The target was the transcriptional antiterminator Rof from Pleurocapsales, possibly a single domain of it.

Target sequence: MSNYTPVSCELYDHLEAIATLKQECSLTYKQENGQWAKARGKIVDVYAADGADWCKLSDDTVIRLDQIEDFESN

Starting nanobody, numbered sequentially along the chain: EVQLQASGGGLVQAGGSLRLSCAASGSDFSIYSAAWYRQSPGKERELVAKSISGRIYYADSVKGRFTISNDAAKNTVDLQMNSLKPEDTAVYYCNAKVFSLSGLNIRIRSVWGQGTQVTVSS

Computed backbone of the complex, before any changes:
């Protein structure tokens, strides 16, 4: 099963690079309940599951990339 | 700076077809997710179709009738709507998630287009 395709090779590679470099990220995203939330932390994983692409923060928060409203890395 | 403009709405009889287009303009960005939403009077905006890196989701109410696609020649994300029903009447909005890179820094933003009215008469 090798049909996995990341959201964008360029974006995926850069997210993995900032995770490797342990850069701080700030983001605003929409939760499943429709409410906005903010998070700040370091990305520890980027992966595909359930027809979506996700990032996981160091506090175990998991965020769908297509639900991100605003994101910055330092 | 990224801007989106939705177009292609209009009045059509039930059973007819329309093609909506969402044109992206600006420089130094890449789109990684695009979506069409719709909103009827008195209701909340609902997702109709979404594309993220070629993975596509449709709302159950439009499955088999609507198709989301990219048009690279026009730099648009299109929604082909076939077998239209009066309940498809709504203002349709496009949304894109875009990213830009500056060295190792990443910026992601969500961008919305203006609405385009679709009216389906019986």
């Amino acid at each position: 099963m090798s049909n996995y395709t990341p959201v964008s090779c360029e974006l995926y590679d850069h997210l993995e690079a900032i995770a490797t470099l342990k850069q701080e990220c700030s983001l605003t995203y929409k939760q499943e309940n429709g409410q906005w939330a903010k998070a700040r932390g370091k990305i520890v994983d980027v992966y595909a599951a359930d027809g979506a692409d996700w990032c996981k923060l160091s506090d175990d928060t998991v965020i769908r990339l297509d639900q991100i409203e605003d994101f910055e890395s330092n | 700076e990224v801007q989106l403009q939705a177009s292609g709405g209009g009045l059509v009889q039930a059973g007819g077809s329309l093609r909506l287009s969402c044109a992206a303009s600006g420089s130094d960005f890449s789109i990684y997710s695009a979506a069409w939403y719709r909103q009827s009077p008195g209701k909340e905006r609902e997702l109709v179709a979404k594309s993220i890196s070629g993975r596509i989701y449709y709302a159950d109410s439009v499955k088999g009738r609507f198709t989301i696609s990219n048009d690279a020649a026009k730099n648009t994300v299109d929604l082909q709507m076939n077998s239209l029903k009066p309940e498809d009447t709504a203002v349709y909005y496009c949304n894109a998630k875009v990213f830009s890179l500056s060295g190792l820094n990443i910026r992601i933003r969500s961008v919305w287009g203006q609405g385009t009215q679709v009216t389906v008469s019986s």

All structures and binding effects here are computed estimates, and none has been tested experimentally.

Ile106→Leu was a predicted gain for binding. This CDR3 residue lay against target Leu15, Ile18 and Phe71, with its backbone hydrogen-bonded to Ser73. Leucine kept those contacts and traded target His14 for Leu11, while binder Phe99 picked up His14. Branching farther from the backbone probably suited this hydrophobic patch. The variant became the reference, the design on which further swaps were made and judged.

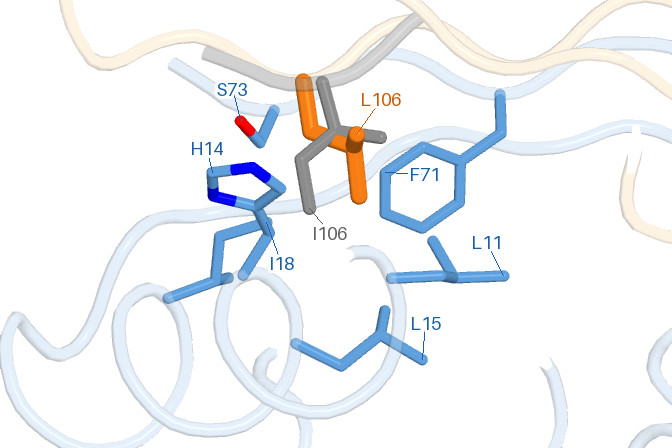
Ile106→Leu among target Leu11, His14, Leu15, Ile18 and Phe71, with the old side chain gray, the new one orange and target residues blue. Each close-up shows one of several predicted models, with close polar atoms joined by dashes; the discussion ignores those that don't recur across predictions.

Computed for Arg55→Ile + Leu101→Arg: weaker binding to the target. In CDR2, isoleucine still touched target Gly51 but could not replace the arginine's salt bridge to Asp53. In CDR3, Arg101 added a hydrogen bond to target His14. The lost charge pair may have outweighed that bond, though the swaps were not separated. Neither was kept.

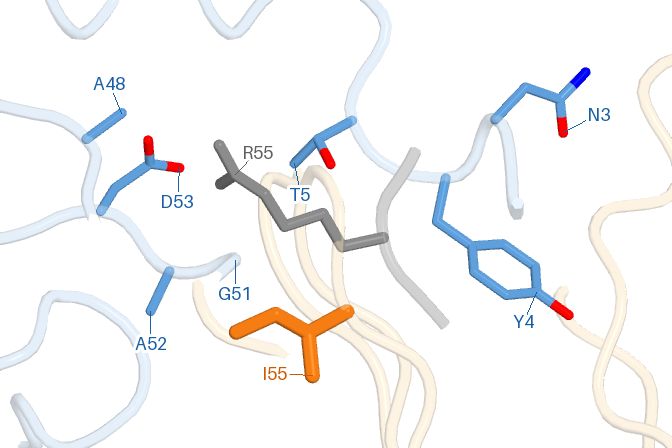
Arg55→Ile near target Gly51, Ala52 and Asp53.

In the Ser53→Thr + Leu101→Asp + Arg107→Ser variant, the binder's modeled hold on the target was far weaker. No reliable binding arrangement emerged, so the new contacts could not be read. In the reference, CDR3 Arg107 had formed salt bridges with target Asp70 and Glu72, and Leu101 had rested on His14. Removing a positive charge and adding a negative one plausibly clashed with this acidic surface.

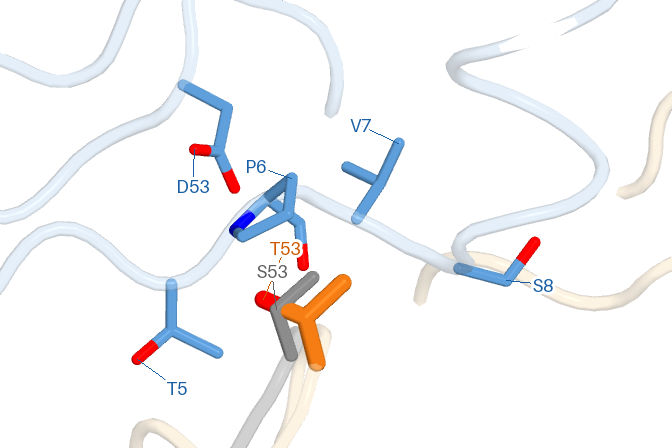
Ser53→Thr, laid onto the reference pose, near target Val7, Ser8 and Asp53.

Ser30→Thr + Ser53→His + Leu101→Val was evaluated for its effect on binding, and the prediction was neutral. CDR1 position 30 only grazed the target either way. In CDR2, His53 reached target Ser8 and hydrogen-bonded to Asp53, where serine had hardly made contact, and Val101 stayed on target His14. Binder Tyr32 lost target Val7, so gains and losses may have canceled. The reference stood.

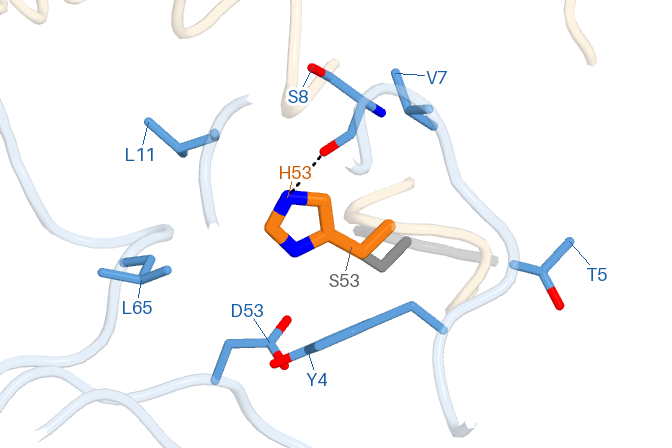
Ser53→His near target Val7, Ser8 and Asp53.

The predicted affinity conferred by Leu101→His + Arg107→Asn + Ile108→Leu trailed that of the reference by a wide margin. His101 found no lasting partner, and Asn107 exchanged the salt bridges for a hydrogen bond to the backbone of target Ser73. Leu108 lost the isoleucine's contact with target Ile68 and its backbone pairing with Phe71. The binder shifted, and its Tyr32 came away from target Leu65. Together, the swaps seem to have loosened the strand-like pairing of CDR3.

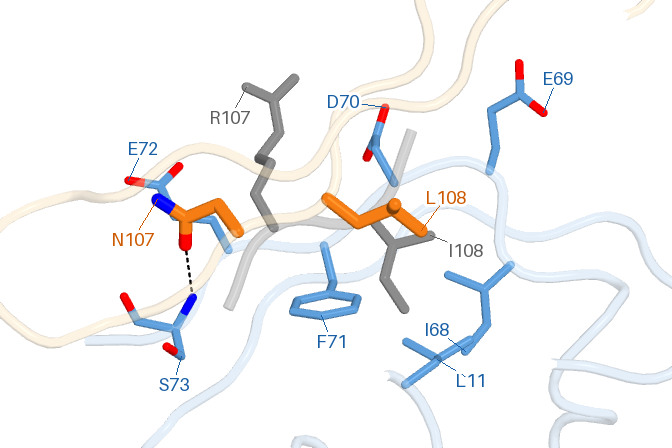
Ile108→Leu and Arg107→Asn beside target Ile68, Asp70, Phe71 and Glu72.

Relative to the reference, Lys50→Ile probably bound worse in the model. The CDR2 lysine had formed a salt bridge with target Asp66 while sitting near the like-charged Arg64. Isoleucine removed that repulsion and still touched Asp66, but could not pair with its charge. The bridge was apparently worth more than the repulsion cost, and lysine stayed.

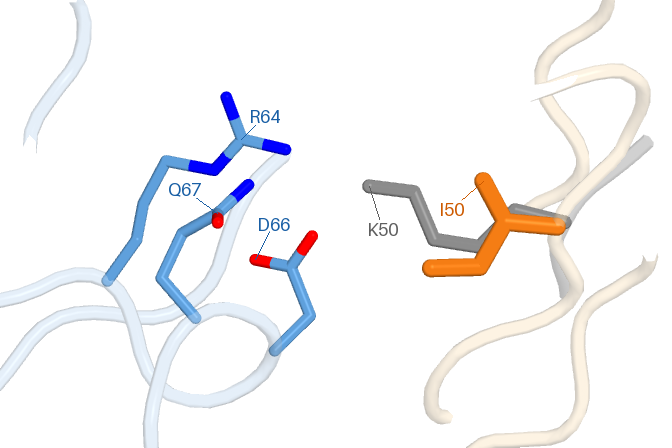
Lys50→Ile near target Arg64, Asp66 and Gln67.

Tyr32→Gly + Phe99→Tyr + Arg107→Lys was a large predicted loss for binding, and the complex could not be modeled with confidence. In CDR1, Tyr32 had covered target Val7, Leu11 and Leu65 and hydrogen-bonded to the Leu65 backbone. In CDR3, Phe99 had met target Glu10, Leu11 and His14. Removing the Tyr32 side chain was the most drastic change, but the two conservative swaps could also have contributed.

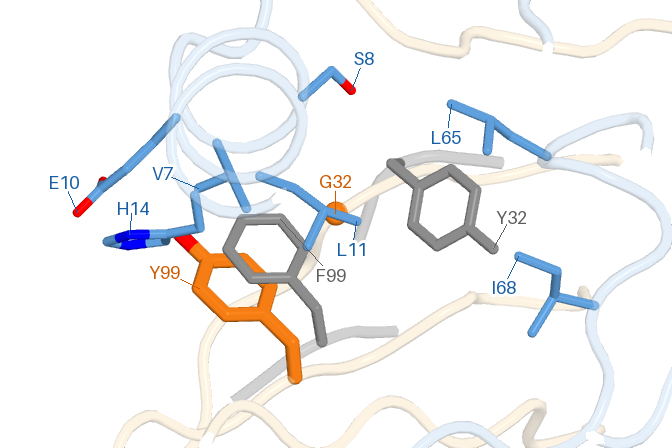
Phe99→Tyr and Tyr32→Gly near target Val7, Glu10, Leu11, His14 and Leu65.

Computed for Ile52→Val + Gly54→Leu: tighter binding to the target. Valine touched target Asp66 as isoleucine had, and neither residue at position 54 made a consistent contact. The only addition was binder Arg55 meeting target Ala52, which hardly explains the result. An effect on the shape of CDR2 is possible. Both swaps entered the reference.

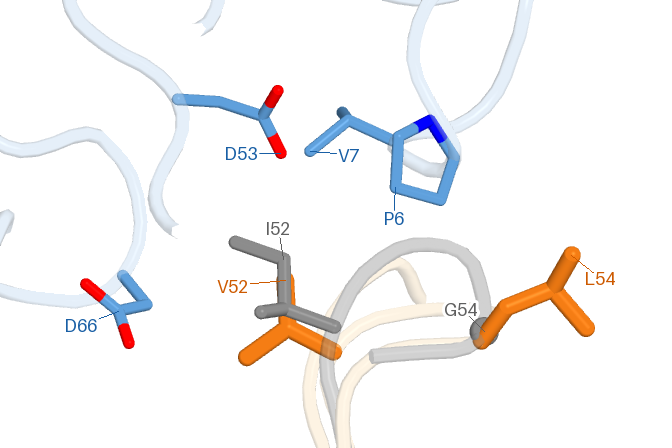
Ile52→Val and Gly54→Leu near target Pro6, Val7, Asp53 and Asp66.

In the Leu101→Val variant, the binder's predicted hold on the target was essentially unchanged. Valine rested on target His14 just as leucine had, suggesting that a smaller aliphatic side chain sufficed there. The reference kept leucine.

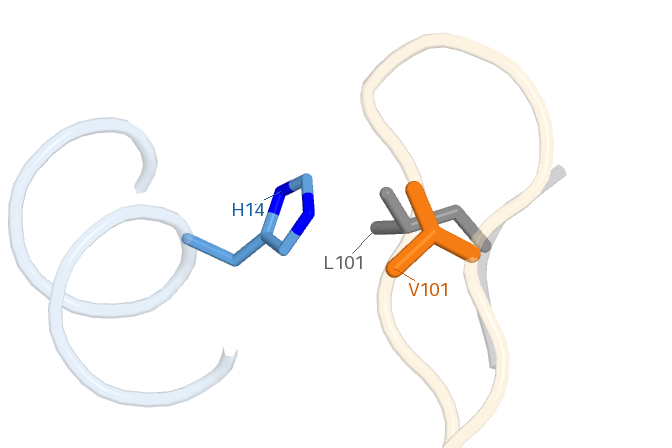
Leu101→Val beside target His14.

Arg55→Ile + Tyr57→Phe was evaluated for its effect on binding, and the computed call was unfavorable. Ile55 again lacked the salt bridge to target Asp53, and it lost Ala52 as well. Phe57 had no hydroxyl to continue the tyrosine's hydrogen bond to the backbone of target Gly51. Both swaps stripped polar contacts from CDR2, so either could have been responsible, and both were dropped.

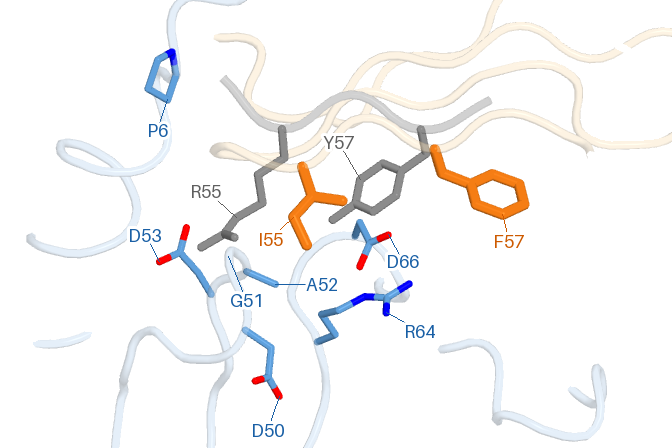
Arg55→Ile and Tyr57→Phe near target Gly51, Ala52 and Asp53.

The modeled affinity conferred by Arg55→Lys + Leu104→Asn fell below that of the reference. Lysine retained the positive charge yet made no salt bridge to target Asp53, perhaps because it lacked arginine's reach and broad guanidinium group. In CDR3, Asn104 settled against target Leu21, which leucine had only brushed, and binder Asn105 gained a hydrogen bond to target Gln23. Those additions evidently did not compensate.

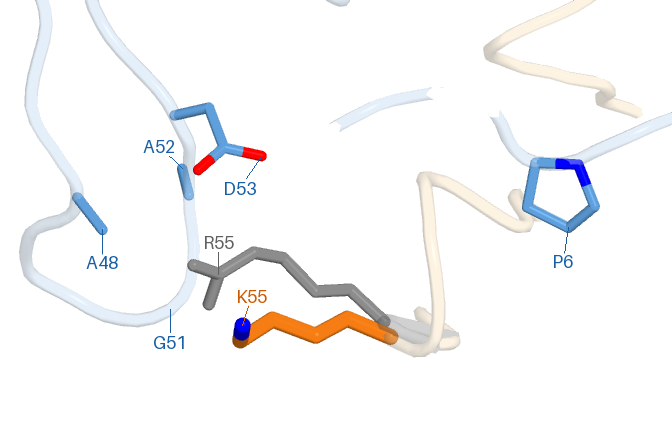
Arg55→Lys near target Gly51, Ala52 and Asp53.

Relative to the reference, Ser53→Met + Lys97→His + Leu104→Thr was predicted to bind better. Serine had touched target Val7 and bonded to the Pro6 backbone, whereas methionine extended across Ser8, Leu11, Tyr12 and Asp53. In CDR3, His97 gave up a salt bridge to target Glu69 but hydrogen-bonded to the backbone of Asp66 as well as Ile68. Thr104 met target Leu21, and binder Asn105 bonded to target Gln23. Methionine's wider nonpolar contact was a plausible contributor, though no swap was isolated. All three were carried forward.

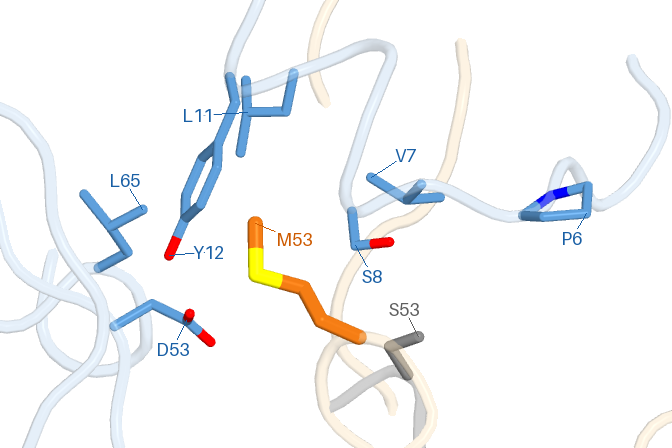
Ser53→Met near target Ser8, Leu11, Tyr12 and Asp53.

Thr104→Asp was binding-neutral in the prediction. Aspartate touched target Leu21 as threonine had, and new contacts from binder Cys22 and Ala24 to target Tyr4 brought no clear benefit. Position 104 appeared to tolerate a small polar residue, charged or not. Threonine remained.

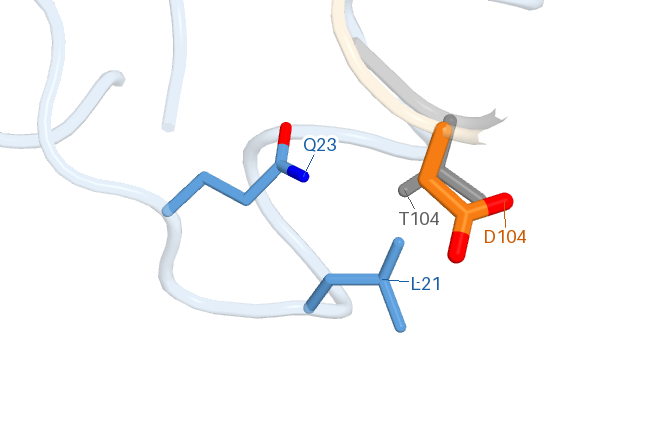
Thr104→Asp near target Leu21 and Gln23.

Computed for Met53→Asn + His97→Lys: weaker binding to the target. Asn53 retreated to target Pro6 and Val7, leaving Leu11 and Tyr12. Lys97 recovered the salt bridge to target Glu69 but lost the hydrogen bond to the Asp66 backbone. Restoring the charge pair was thus not enough, although the cost could not be divided between the swaps. The reference was retained.

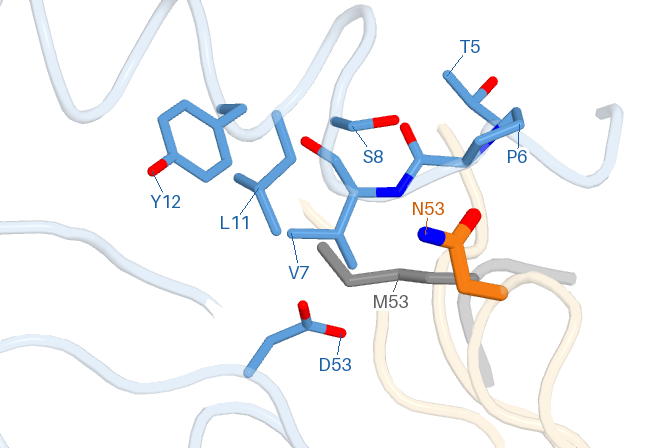
Met53→Asn near target Pro6, Val7, Leu11 and Tyr12.

In the Tyr32→Met + Thr104→Val variant, the binder's predicted hold on the target was much weaker. Methionine still reached target Leu11 and Leu65, but the hydrogen bond to the Leu65 backbone disappeared. Val104 no longer rested on target Leu21, and binder Asn105 lost its bond to target Gln23. Each swap removed a hydroxyl, suggesting that nonpolar bulk alone was insufficient at one or both sites.

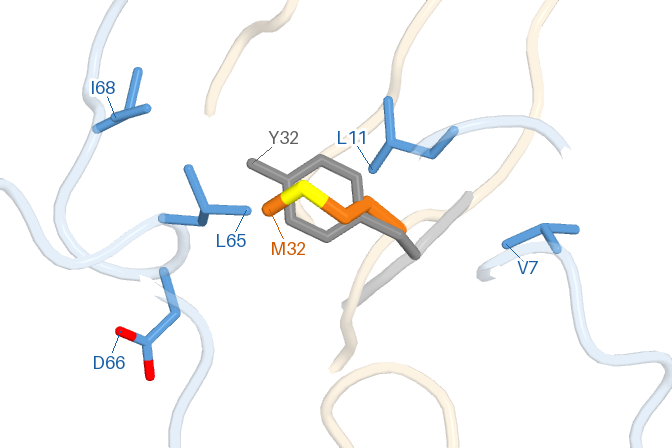
Tyr32→Met near target Val7, Leu11 and Leu65.

Ser33→Ala was evaluated for its effect on binding, and the modeled verdict was neutral. Both versions of this CDR1 residue merely skimmed target Asp66, so the hydroxyl seemed to contribute little. The reference kept serine.

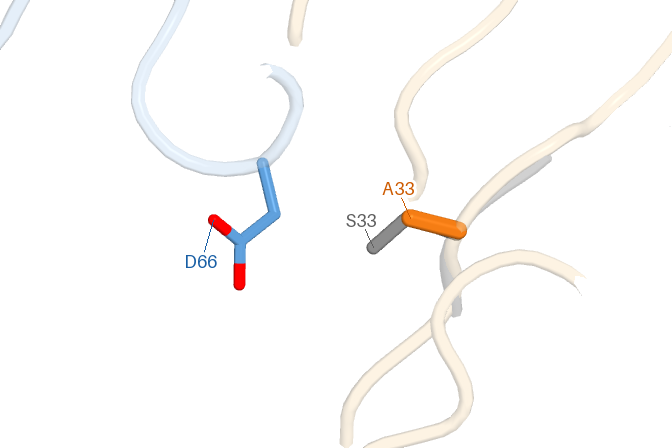
Ser33→Ala beside target Asp66.

The predicted affinity conferred by Leu101→Pro + Leu106→Ser + Ile108→Leu lagged far behind that of the reference, and no dependable placement of the binder was found. Serine removed the hydrophobic side chain that had met target Leu11, Leu15, Ile18 and Phe71. Proline may have distorted CDR3, and leucine replaced the β-branched residue paired with target Phe71. Any of these could have undone the interface.

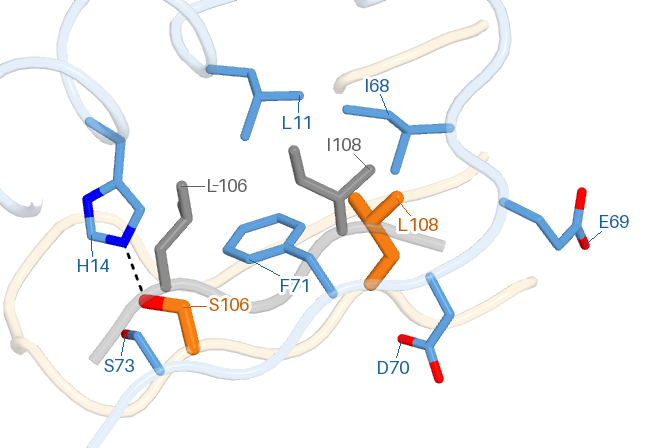
Leu106→Ser and Ile108→Leu near target Leu11, Ile68, Phe71 and Ser73.

Relative to the reference, Met53→Arg probably bound worse, by the computed estimate. Arginine formed a salt bridge with target Asp53 and still touched Tyr12, but lost Ser8 and Leu11. As a lone swap, it suggested that methionine's nonpolar fit mattered more than another charge pair with an aspartate that binder Arg55 already engaged. Methionine stayed.

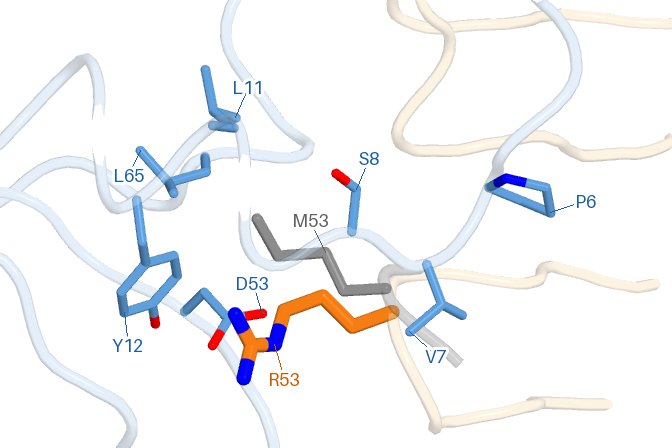
Met53→Arg near target Ser8, Leu11, Tyr12 and Asp53.

Tyr32→Leu + Arg55→Gln + Arg107→Gln was a severe predicted loss for binding, with no trustworthy model of the complex. Leucine could not supply the tyrosine's hydrogen bond to target Leu65, and neutral glutamines could not form the salt bridges to target Asp53 and Asp70. Losing these separate anchors together probably explained the result, and the variant was set aside.

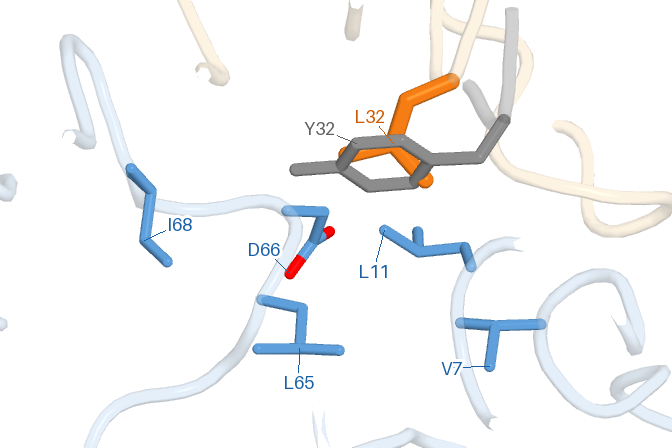
Tyr32→Leu near target Val7, Leu11 and Leu65.

The best design overall carried Ile52→Val, Ser53→Met, Gly54→Leu, Lys97→His, Leu104→Thr and Ile106→Leu. It was predicted to bind far better than the starting nanobody, with a confidently modeled interface.

Final sequence: EVQLQASGGGLVQAGGSLRLSCAASGSDFSIYSAAWYRQSPGKERELVAKSVMLRIYYADSVKGRFTISNDAAKNTVDLQMNSLKPEDTAVYYCNAHVFSLSGTNLRIRSVWGQGTQVTVSS

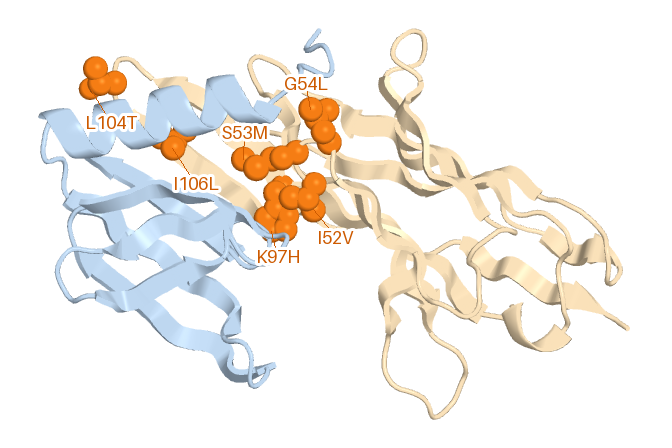
The final complex, with the target pale blue, the binder pale orange and side chains that differ from the start shown as orange spheres.

The predictions favored a binder that covered the target's hydrophobic patch and paired with its strand. In CDR3, Leu106 was preferred to isoleucine against target Leu11, Leu15, Ile18 and Phe71, and Phe99 also lay on Leu11. The backbones of binder Leu106, Ile108 and Ser110 hydrogen-bonded to target Ser73, Phe71 and Glu69, respectively. In CDR1, tyrosine at 32 combined nonpolar contact with a hydrogen bond to target Leu65. In CDR2, a long, uncharged methionine at 53 suited target Leu11 and Tyr12 better than arginine did.

Around that core, the models favored positive residues facing the target's aspartates: binder Lys50 with Asp66, Arg55 with Asp53 and Arg107 with Asp70. Binder His97 bonded to the target backbone, though its benefit was never isolated. There was latitude for leucine or valine at binder position 101, threonine or aspartate at 104, and serine or alanine at 33.

The changes to avoid, by these predictions, were giving up the charge of binder Lys50, putting arginine at 53, and replacing Tyr32, Arg55, Arg107 or Ile108 or shrinking Leu106. The evidence for those last five positions came only from combined swaps, so their individual importance remained an inference.